# Designing a nanobody against a coil containing protein

The target is a coil containing protein from unclassified Caudoviricetes.

Target sequence: MAETYKPTSAMASAARRAKKMRDSQPPSNQGMTATGLARMNQLINREPLSLSVVKRMYSFFSRHEVDKKSSSWKKGNSKGEQGWLGWGGDAGYSWSRAIVNRENRAKN

Starting nanobody, numbered sequentially along the chain: QVQLQESGGGLVQPGGSLRLSCAASGSISSIKLIGWYRQPPGKQREWVATIIFIDFTEYADSVKGRFAISRDNAKNTVYLQMNDLKPEDTAVYYCNAKRRGGASWGQGTQVTVSS

Here is the predicted structure of the unmutated complex.
């Protein structure tokens, strides 16, 4: 029986903001891949997620953390911000990191 | 604190292989996420691969199927096996370890793929 993890309401709020932000943009400035859009919808609905998905979220936040400091990111409505919020935002980063760290202790 | 040192870079012909090593001065067993990045000449640094624990790996599309990241906690080392190398893989390669209060970067190792 694989354990699942329910996204928090803060993560769902971030994902809803991403959807609103993305929907307000012309197609040329709409971010997120098909995977990112699917993740966003899962978070909006607070669907339970597998540990594998949580690890992918932690990986996503870790590699894109540097991009948050760019000037294009900070203009608002950027593809980068849409993606960050679509995966649950800062709440998603903290949540996924905590779960991954907890699961490592349980397996060791 | 963890200090990181990359090695294993060099000059190789297209289609060749290299294995990069990232040696840590402290224990990496407590570090959950380690990644490889590269900076091609005249371009911005880009993500290559991530390992979480010893069994979760993820790769950039441009290297998927050719590169493999792994770690050996007993040797305090992370590896990047690079196969079927292409001129586009030419870059300085960096390892990165996420830890409380920030990240540790190595100094980089040069990989040059040239006929």
């Amino acid at each position: 029986m694989a354990e699942t993890y329910k996204p928090t309401s803060a993560m769902a709020s971030a994902a809803r903001r991403a959807k609103k932000m993305r929907d307000s943009q012309p197609p040329s400035n709409q971010g997120m891949t098909a995977t990112g859009l699917a993740r966003m919808n899962q978070l909006i609905n607070r669907e339970p997620l597998s540990l594998s998905v949580v690890k992918r979220m932690y990986s996503f936040f870790s590699r894109h953390e540097v991009d948050k400091k760019s000037s294009s990111w900070k203009k608002g409505n950027s593809k980068g911000e849409q993606g960050w919020l679509g995966w649950g935002g800062d709440a998603g980063y903290s949540w996924s990191r905590a779960i991954v760290n907890r699961e490592n202790r349980a397996k060791n | 604190q963890v200090q990181l040192q990359e090695s294993g870079g060099g000059l190789v012909q297209p289609g060749g292989s290299l294995r990069l090593s990232c040696a840590a001065s402290g224990s990496i067993s407590s570090i959950k996420l380690i990644g490889w990045y590269r900076q091609p000449p005249g371009k911005q640094r880009e993500w290559v691969a991530t390992i979480i624990f010893i069994d979760f790996t993820e790769y950039a599309d441009s290297v998927k199927g050719r590169f493999a990241i792994s770690r050996d906690n007993a040797k305090n080392t992370v590896y990047l096996q690079m196969n079927d190398l292409k001129p586009e893989d030419t870059a300085v390669y960096y390892c990165n370890a996420k830890r409380r209060g920030g990240a540790s970067w190595g100094q980089g190792t040069q990989v040059t793929v040239s006929s």

All structures and binding outcomes here are computed predictions, and none has been measured.

## CDR2 and its CDR1 neighbor

Round 1. Binder I52, in CDR2, rests against target K55 and Y58. What does I52->Y do to binding?

Result: It greatly impairs predicted binding. No reliable pose emerges, perhaps because tyrosine is too bulky here.

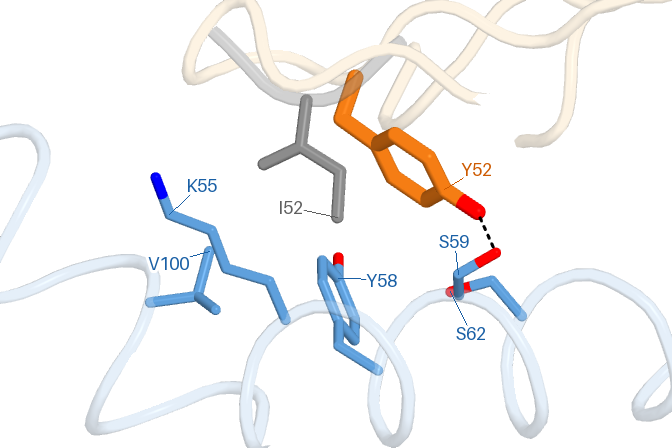
I52->Y near target K55 and Y58, with the old side chain gray, the new one orange and target residues blue. The close-ups each come from a single predicted structure, whose polar contacts are dashed; the discussion ignores those that don't recur across predictions.

Round 2. Binder F53 touches target K55, V100 and N104, while F56 lies against target K55 and R56. Does F53->Y/F56->H improve affinity?

Result: No, predicted affinity drops sharply. The complex becomes uncertain. Both rings gain polarity, but their effects cannot be separated here.

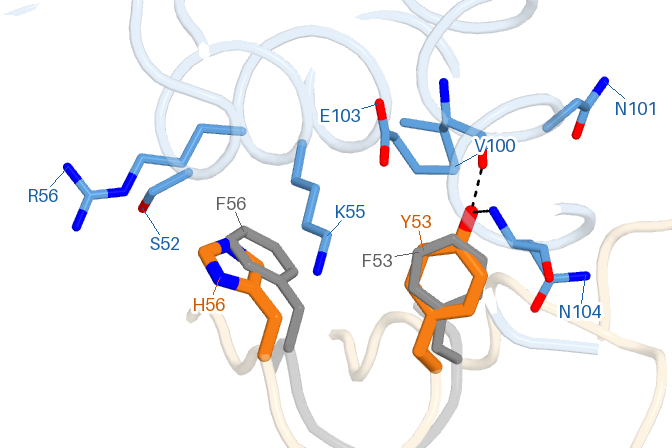
F53->Y/F56->H near target K55, R56, V100 and N104.

Round 3. Binder L33, in CDR1, contacts target Y58 and S62. How does L33->D alter the interaction?

Result: The predicted interaction is diminished. There is no dependable pose, and burying a charge where leucine sat is probably costly.

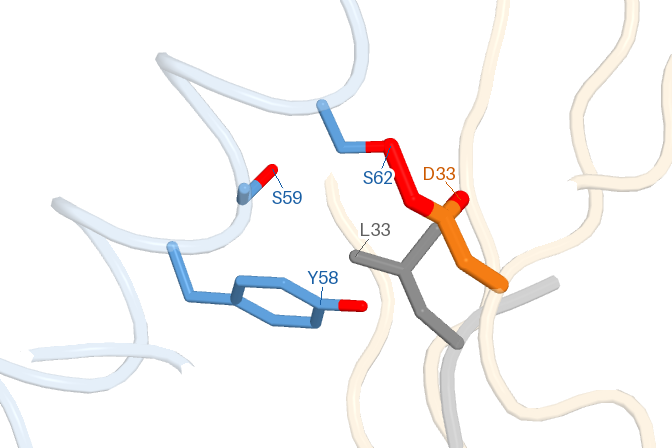
L33->D beside target Y58 and S62.

Round 4. With binder L33 still against target Y58 and S62, and F56 against target K55 and R56, what does L33->K/F56->L do?

Result: It severely impairs predicted binding. The binder finds no convincing placement, which could reflect the added charge, the lost ring or both.

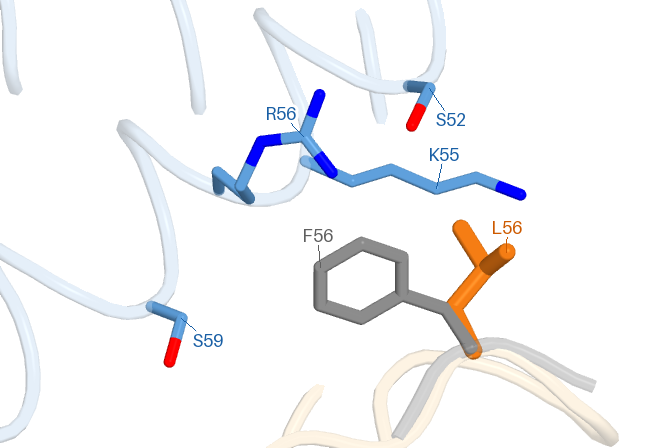
F56->L near target K55 and R56, with the variant laid onto the earlier design's pose.

Round 5. Does F56->L alone, at that same contact with target K55 and R56, improve affinity?

Result: No, predicted affinity falls steeply. The pose is again unreliable, so this mutation could account for round 4 by itself. A flat ring probably suits the long lysine and arginine side chains better than leucine does.

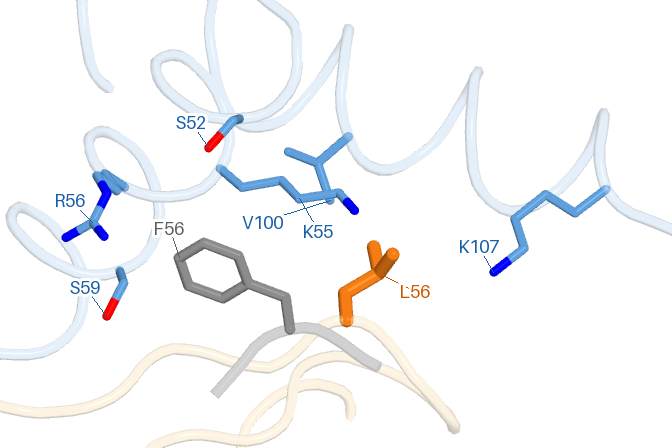
F56->L beside target S52, K55, R56 and S59.

Round 6. How does I52->N, at the binder's contact with target K55 and Y58, alter the interaction?

Result: The predicted interaction is greatly diminished. No trustworthy complex forms. Asparagine is close to isoleucine in size, so its polarity is the likely problem.

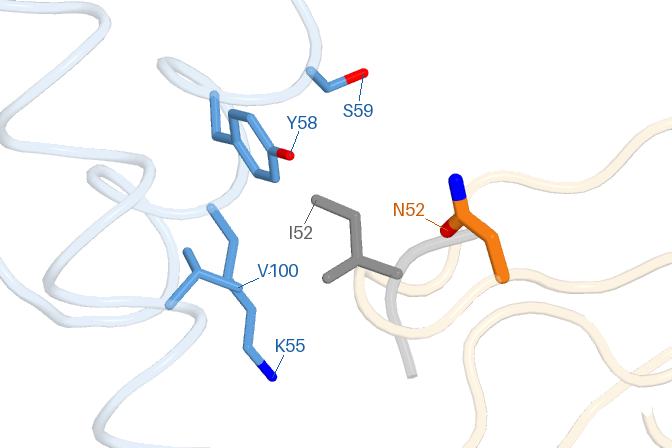
I52->N beside target K55 and Y58.

Round 7. In CDR2, binder T50 grazes target S59, and I52 meets target K55 and Y58. What does T50->V/I52->T do to binding?

Result: It strongly impairs predicted binding. The placement is uncertain. A polar group at 52 may again be responsible, though T50->V could contribute.

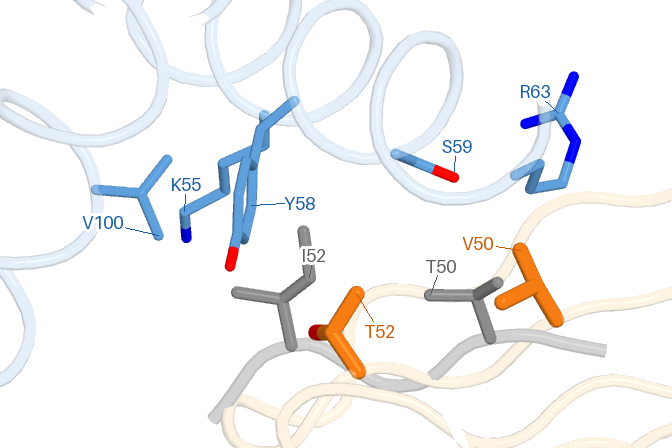
T50->V/I52->T near target K55, Y58 and S59.

Round 8. Binder K32, in CDR1, lies along target V100, N101 and N104. Does changing it together with I52, the neighbor of target K55 and Y58, as K32->L/I52->V improve affinity?

Result: Yes, predicted affinity improves, and this becomes the running best. L32 meets target Y58 and N101, while V52 touches target K55 and V100. Binder K98 loses a hydrogen bond to the target S62 backbone. Compact nonpolar side chains seem to suit the surface around target Y58 and V100, but neither mutation can take sole credit.

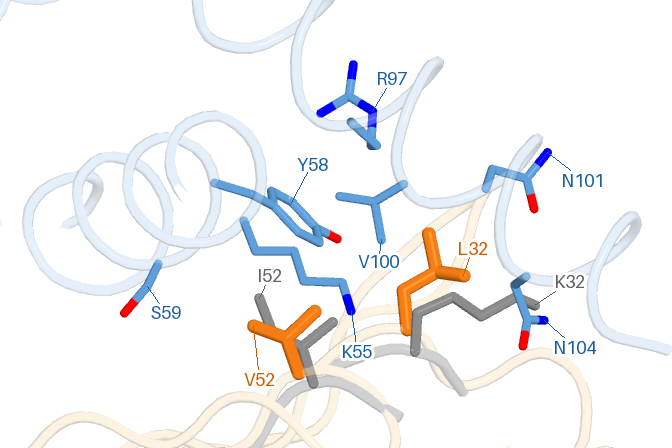
K32->L/I52->V among target K55, Y58, V100 and N101.

## CDR1 and CDR3

Round 9. Binder S30, in CDR1, makes no lasting contact with the target. How does S30->G alter the interaction?

Result: The predicted interaction is essentially unaltered, so serine stays. Glycine only brushes target N104, suggesting that this position contributes little.

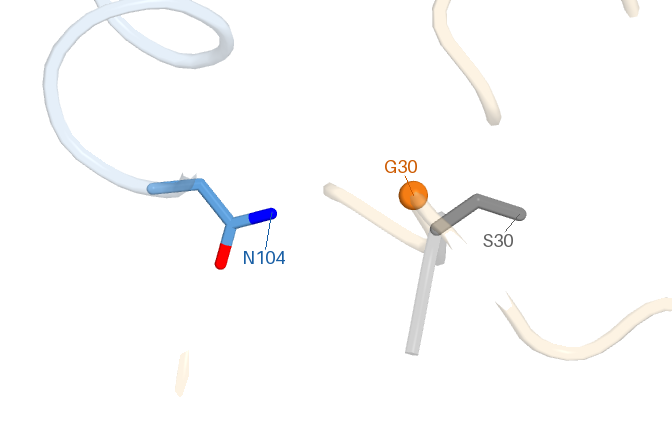
S30->G near target N104.

Round 10. Binder R100, in CDR3, touches target N101 and sits near the like charge of target R105. What does R100->F do to binding?

Result: It enhances predicted binding and joins the running best. F100 lies against target R97, A98 and N101. The gain plausibly comes from removing repulsion while laying a ring along the helix.

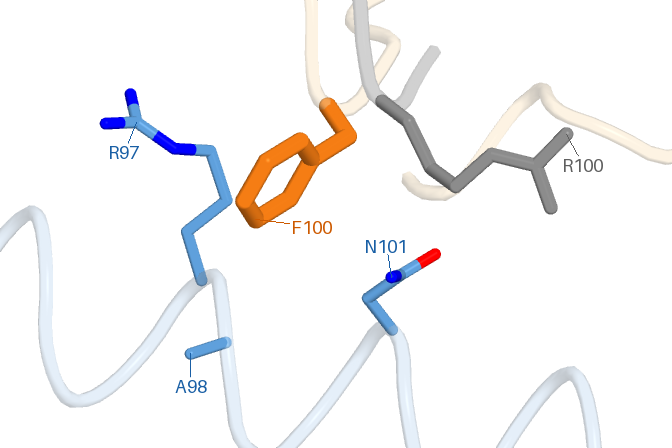
R100->F against target R97, A98 and N101.

Round 11. Binder F56 covers target K55 and R56. Binder K98, in CDR3, touches target S62 and forms a salt bridge with target E65. Does F56->I/K98->D improve affinity?

Result: No, predicted affinity drops sharply. I56 keeps the same partners. D98 instead hydrogen bonds to target Y58 and Y93 and pairs with target R97. Binder L33 gains target S59, while F100 loses target A98. The new bonds apparently cannot offset losing the ring, the E65 salt bridge or both.

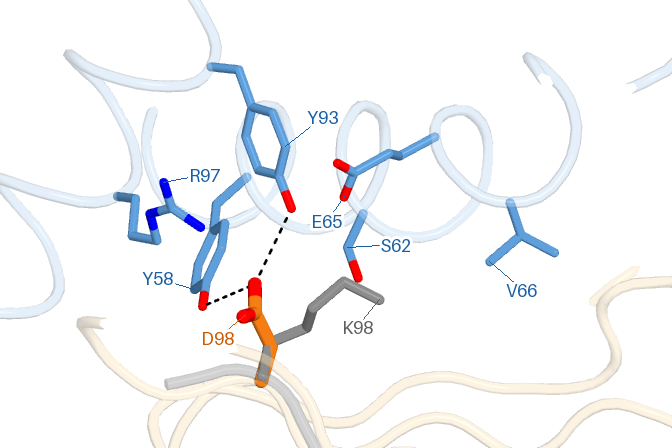
K98->D among target Y58, E65, Y93 and R97.

## Where CDR1 and CDR2 meet the helices

Round 12. Binder F53 now touches target K55, V100, E103 and N104. How does F53->Y alter the interaction?

Result: The predicted interaction is about the same, and the mutation is not kept. Y53 rests on target N104 and K107. This tolerance points toward F56->H as the trouble in round 2, although the surrounding design has since changed.

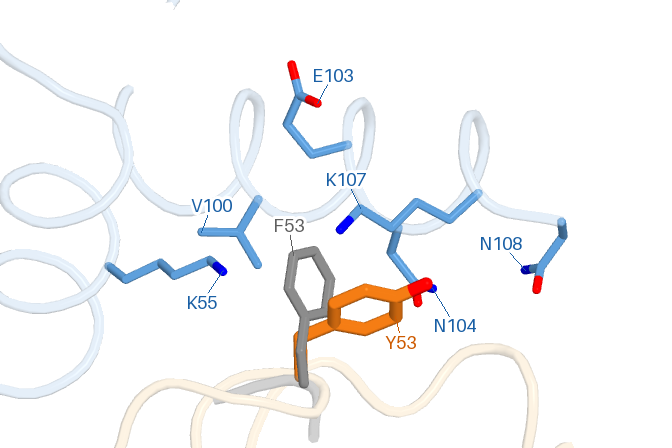
F53->Y near target V100, N104 and K107.

Round 13. Binder L32 contacts target Y58, N101 and N104. What does L32->F do to binding?

Result: It greatly impairs predicted binding. F32 adds target R97 and V100 to those partners, but binder V52 loses target V100, and binder F100 loses target R97 and A98. The larger ring seems to crowd out its neighbors.

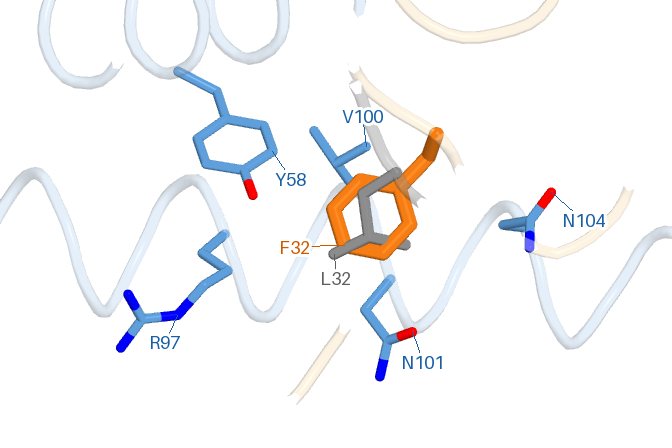
L32->F among target Y58, R97, V100 and N101.

Round 14. Binder L33 leans on target Y58 and S62, and V52 on target K55 and V100. Does L33->D/V52->I improve affinity?

Result: No, predicted affinity drops. D33 hydrogen bonds to target Y58 and S62, and I52 returns to target K55 and Y58. Binder K98 gains hydrogen bonds to target S62, and L32 trades target N104 for R97. However, binder E58 loses its salt bridge to target R63, and T50 loses target S59. Round 3 makes aspartate a suspect, since its bonds may not repay the cost of shedding water, but V52->I may share the blame.

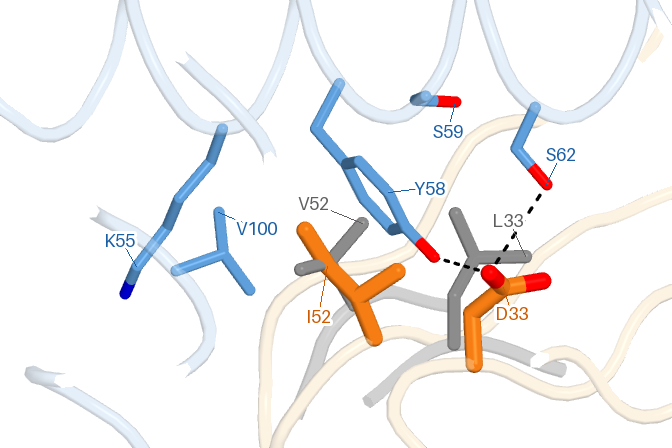
L33->D/V52->I near target K55, Y58, S62 and V100.

Round 15. How does F53->L, at the binder's contact with target K55, V100, E103 and N104, alter the interaction?

Result: The predicted interaction is enhanced, giving a new running best. L53 keeps target V100 and N104. The backbone of binder S29 gains a hydrogen bond to target N108, while F100 loses target A98. A side chain smaller than either ring may let CDR1 settle closer.

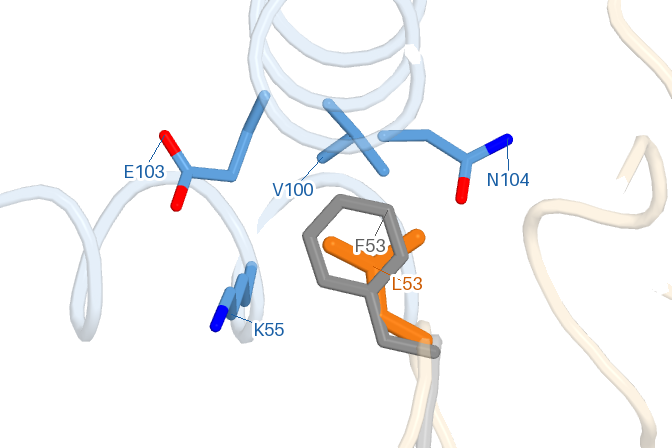
F53->L beside target V100 and N104.

Round 16. Binder V52 sits against target K55 and V100. What does V52->N do to binding?

Result: It severely impairs predicted binding. As in round 6, no credible pose emerges, suggesting that this site needs a nonpolar side chain.

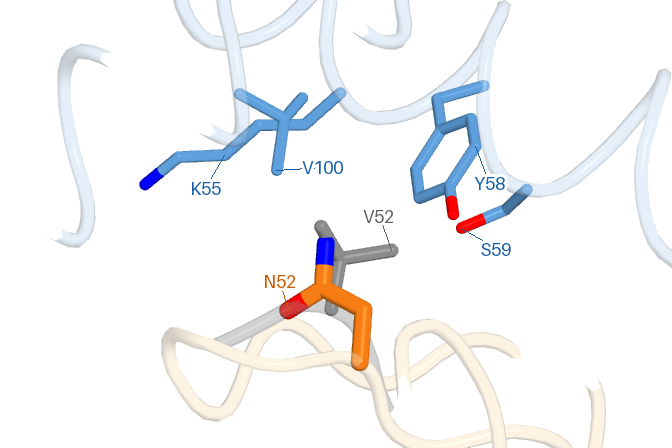
V52->N near target K55, Y58 and V100.

## What this target wants

The best design overall comes from round 15 and carries K32->L/I52->V/F53->L/R100->F. It is predicted to bind far better than the start, with a confidently modelled interface.

Final sequence: QVQLQESGGGLVQPGGSLRLSCAASGSISSILLIGWYRQPPGKQREWVATIVLIDFTEYADSVKGRFAISRDNAKNTVYLQMNDLKPEDTAVYYCNAKRFGGASWGQGTQVTVSS

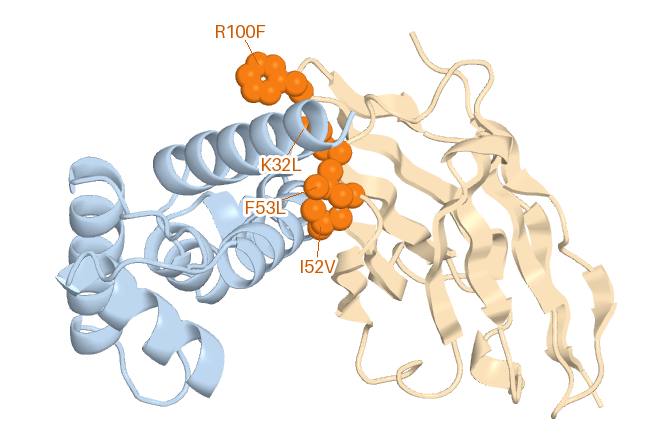
The final complex, with the target pale blue, the binder pale orange and side chains that differ from the start as orange spheres.

The predictions favor a core of modestly sized nonpolar side chains. Binder L32, L33, V52 and L53 together cover target K55, Y58, S62, V100, N101 and N104. Phenylalanine is favored at binder 56, against target K55 and R56, and at binder 100, against target R97 and N101.

Around that core, the modelled interface keeps complementary charges. Binder D55 pairs with target K55 and K107, binder E58 with target R56 and R63, and binder K98 with target E65. Binder W47 rests on target R63, and the S29 backbone hydrogen bonds to target N104 and N108. Most of these supporting positions were never varied, so their importance is inferred.

The predictions argue against large rings at binder 32 and 52, polar side chains at 52, aspartate at 33, losing the phenylalanine at 56, and arginine at 100 near target R105. New contacts alone are a poor guide, especially when they displace existing ones.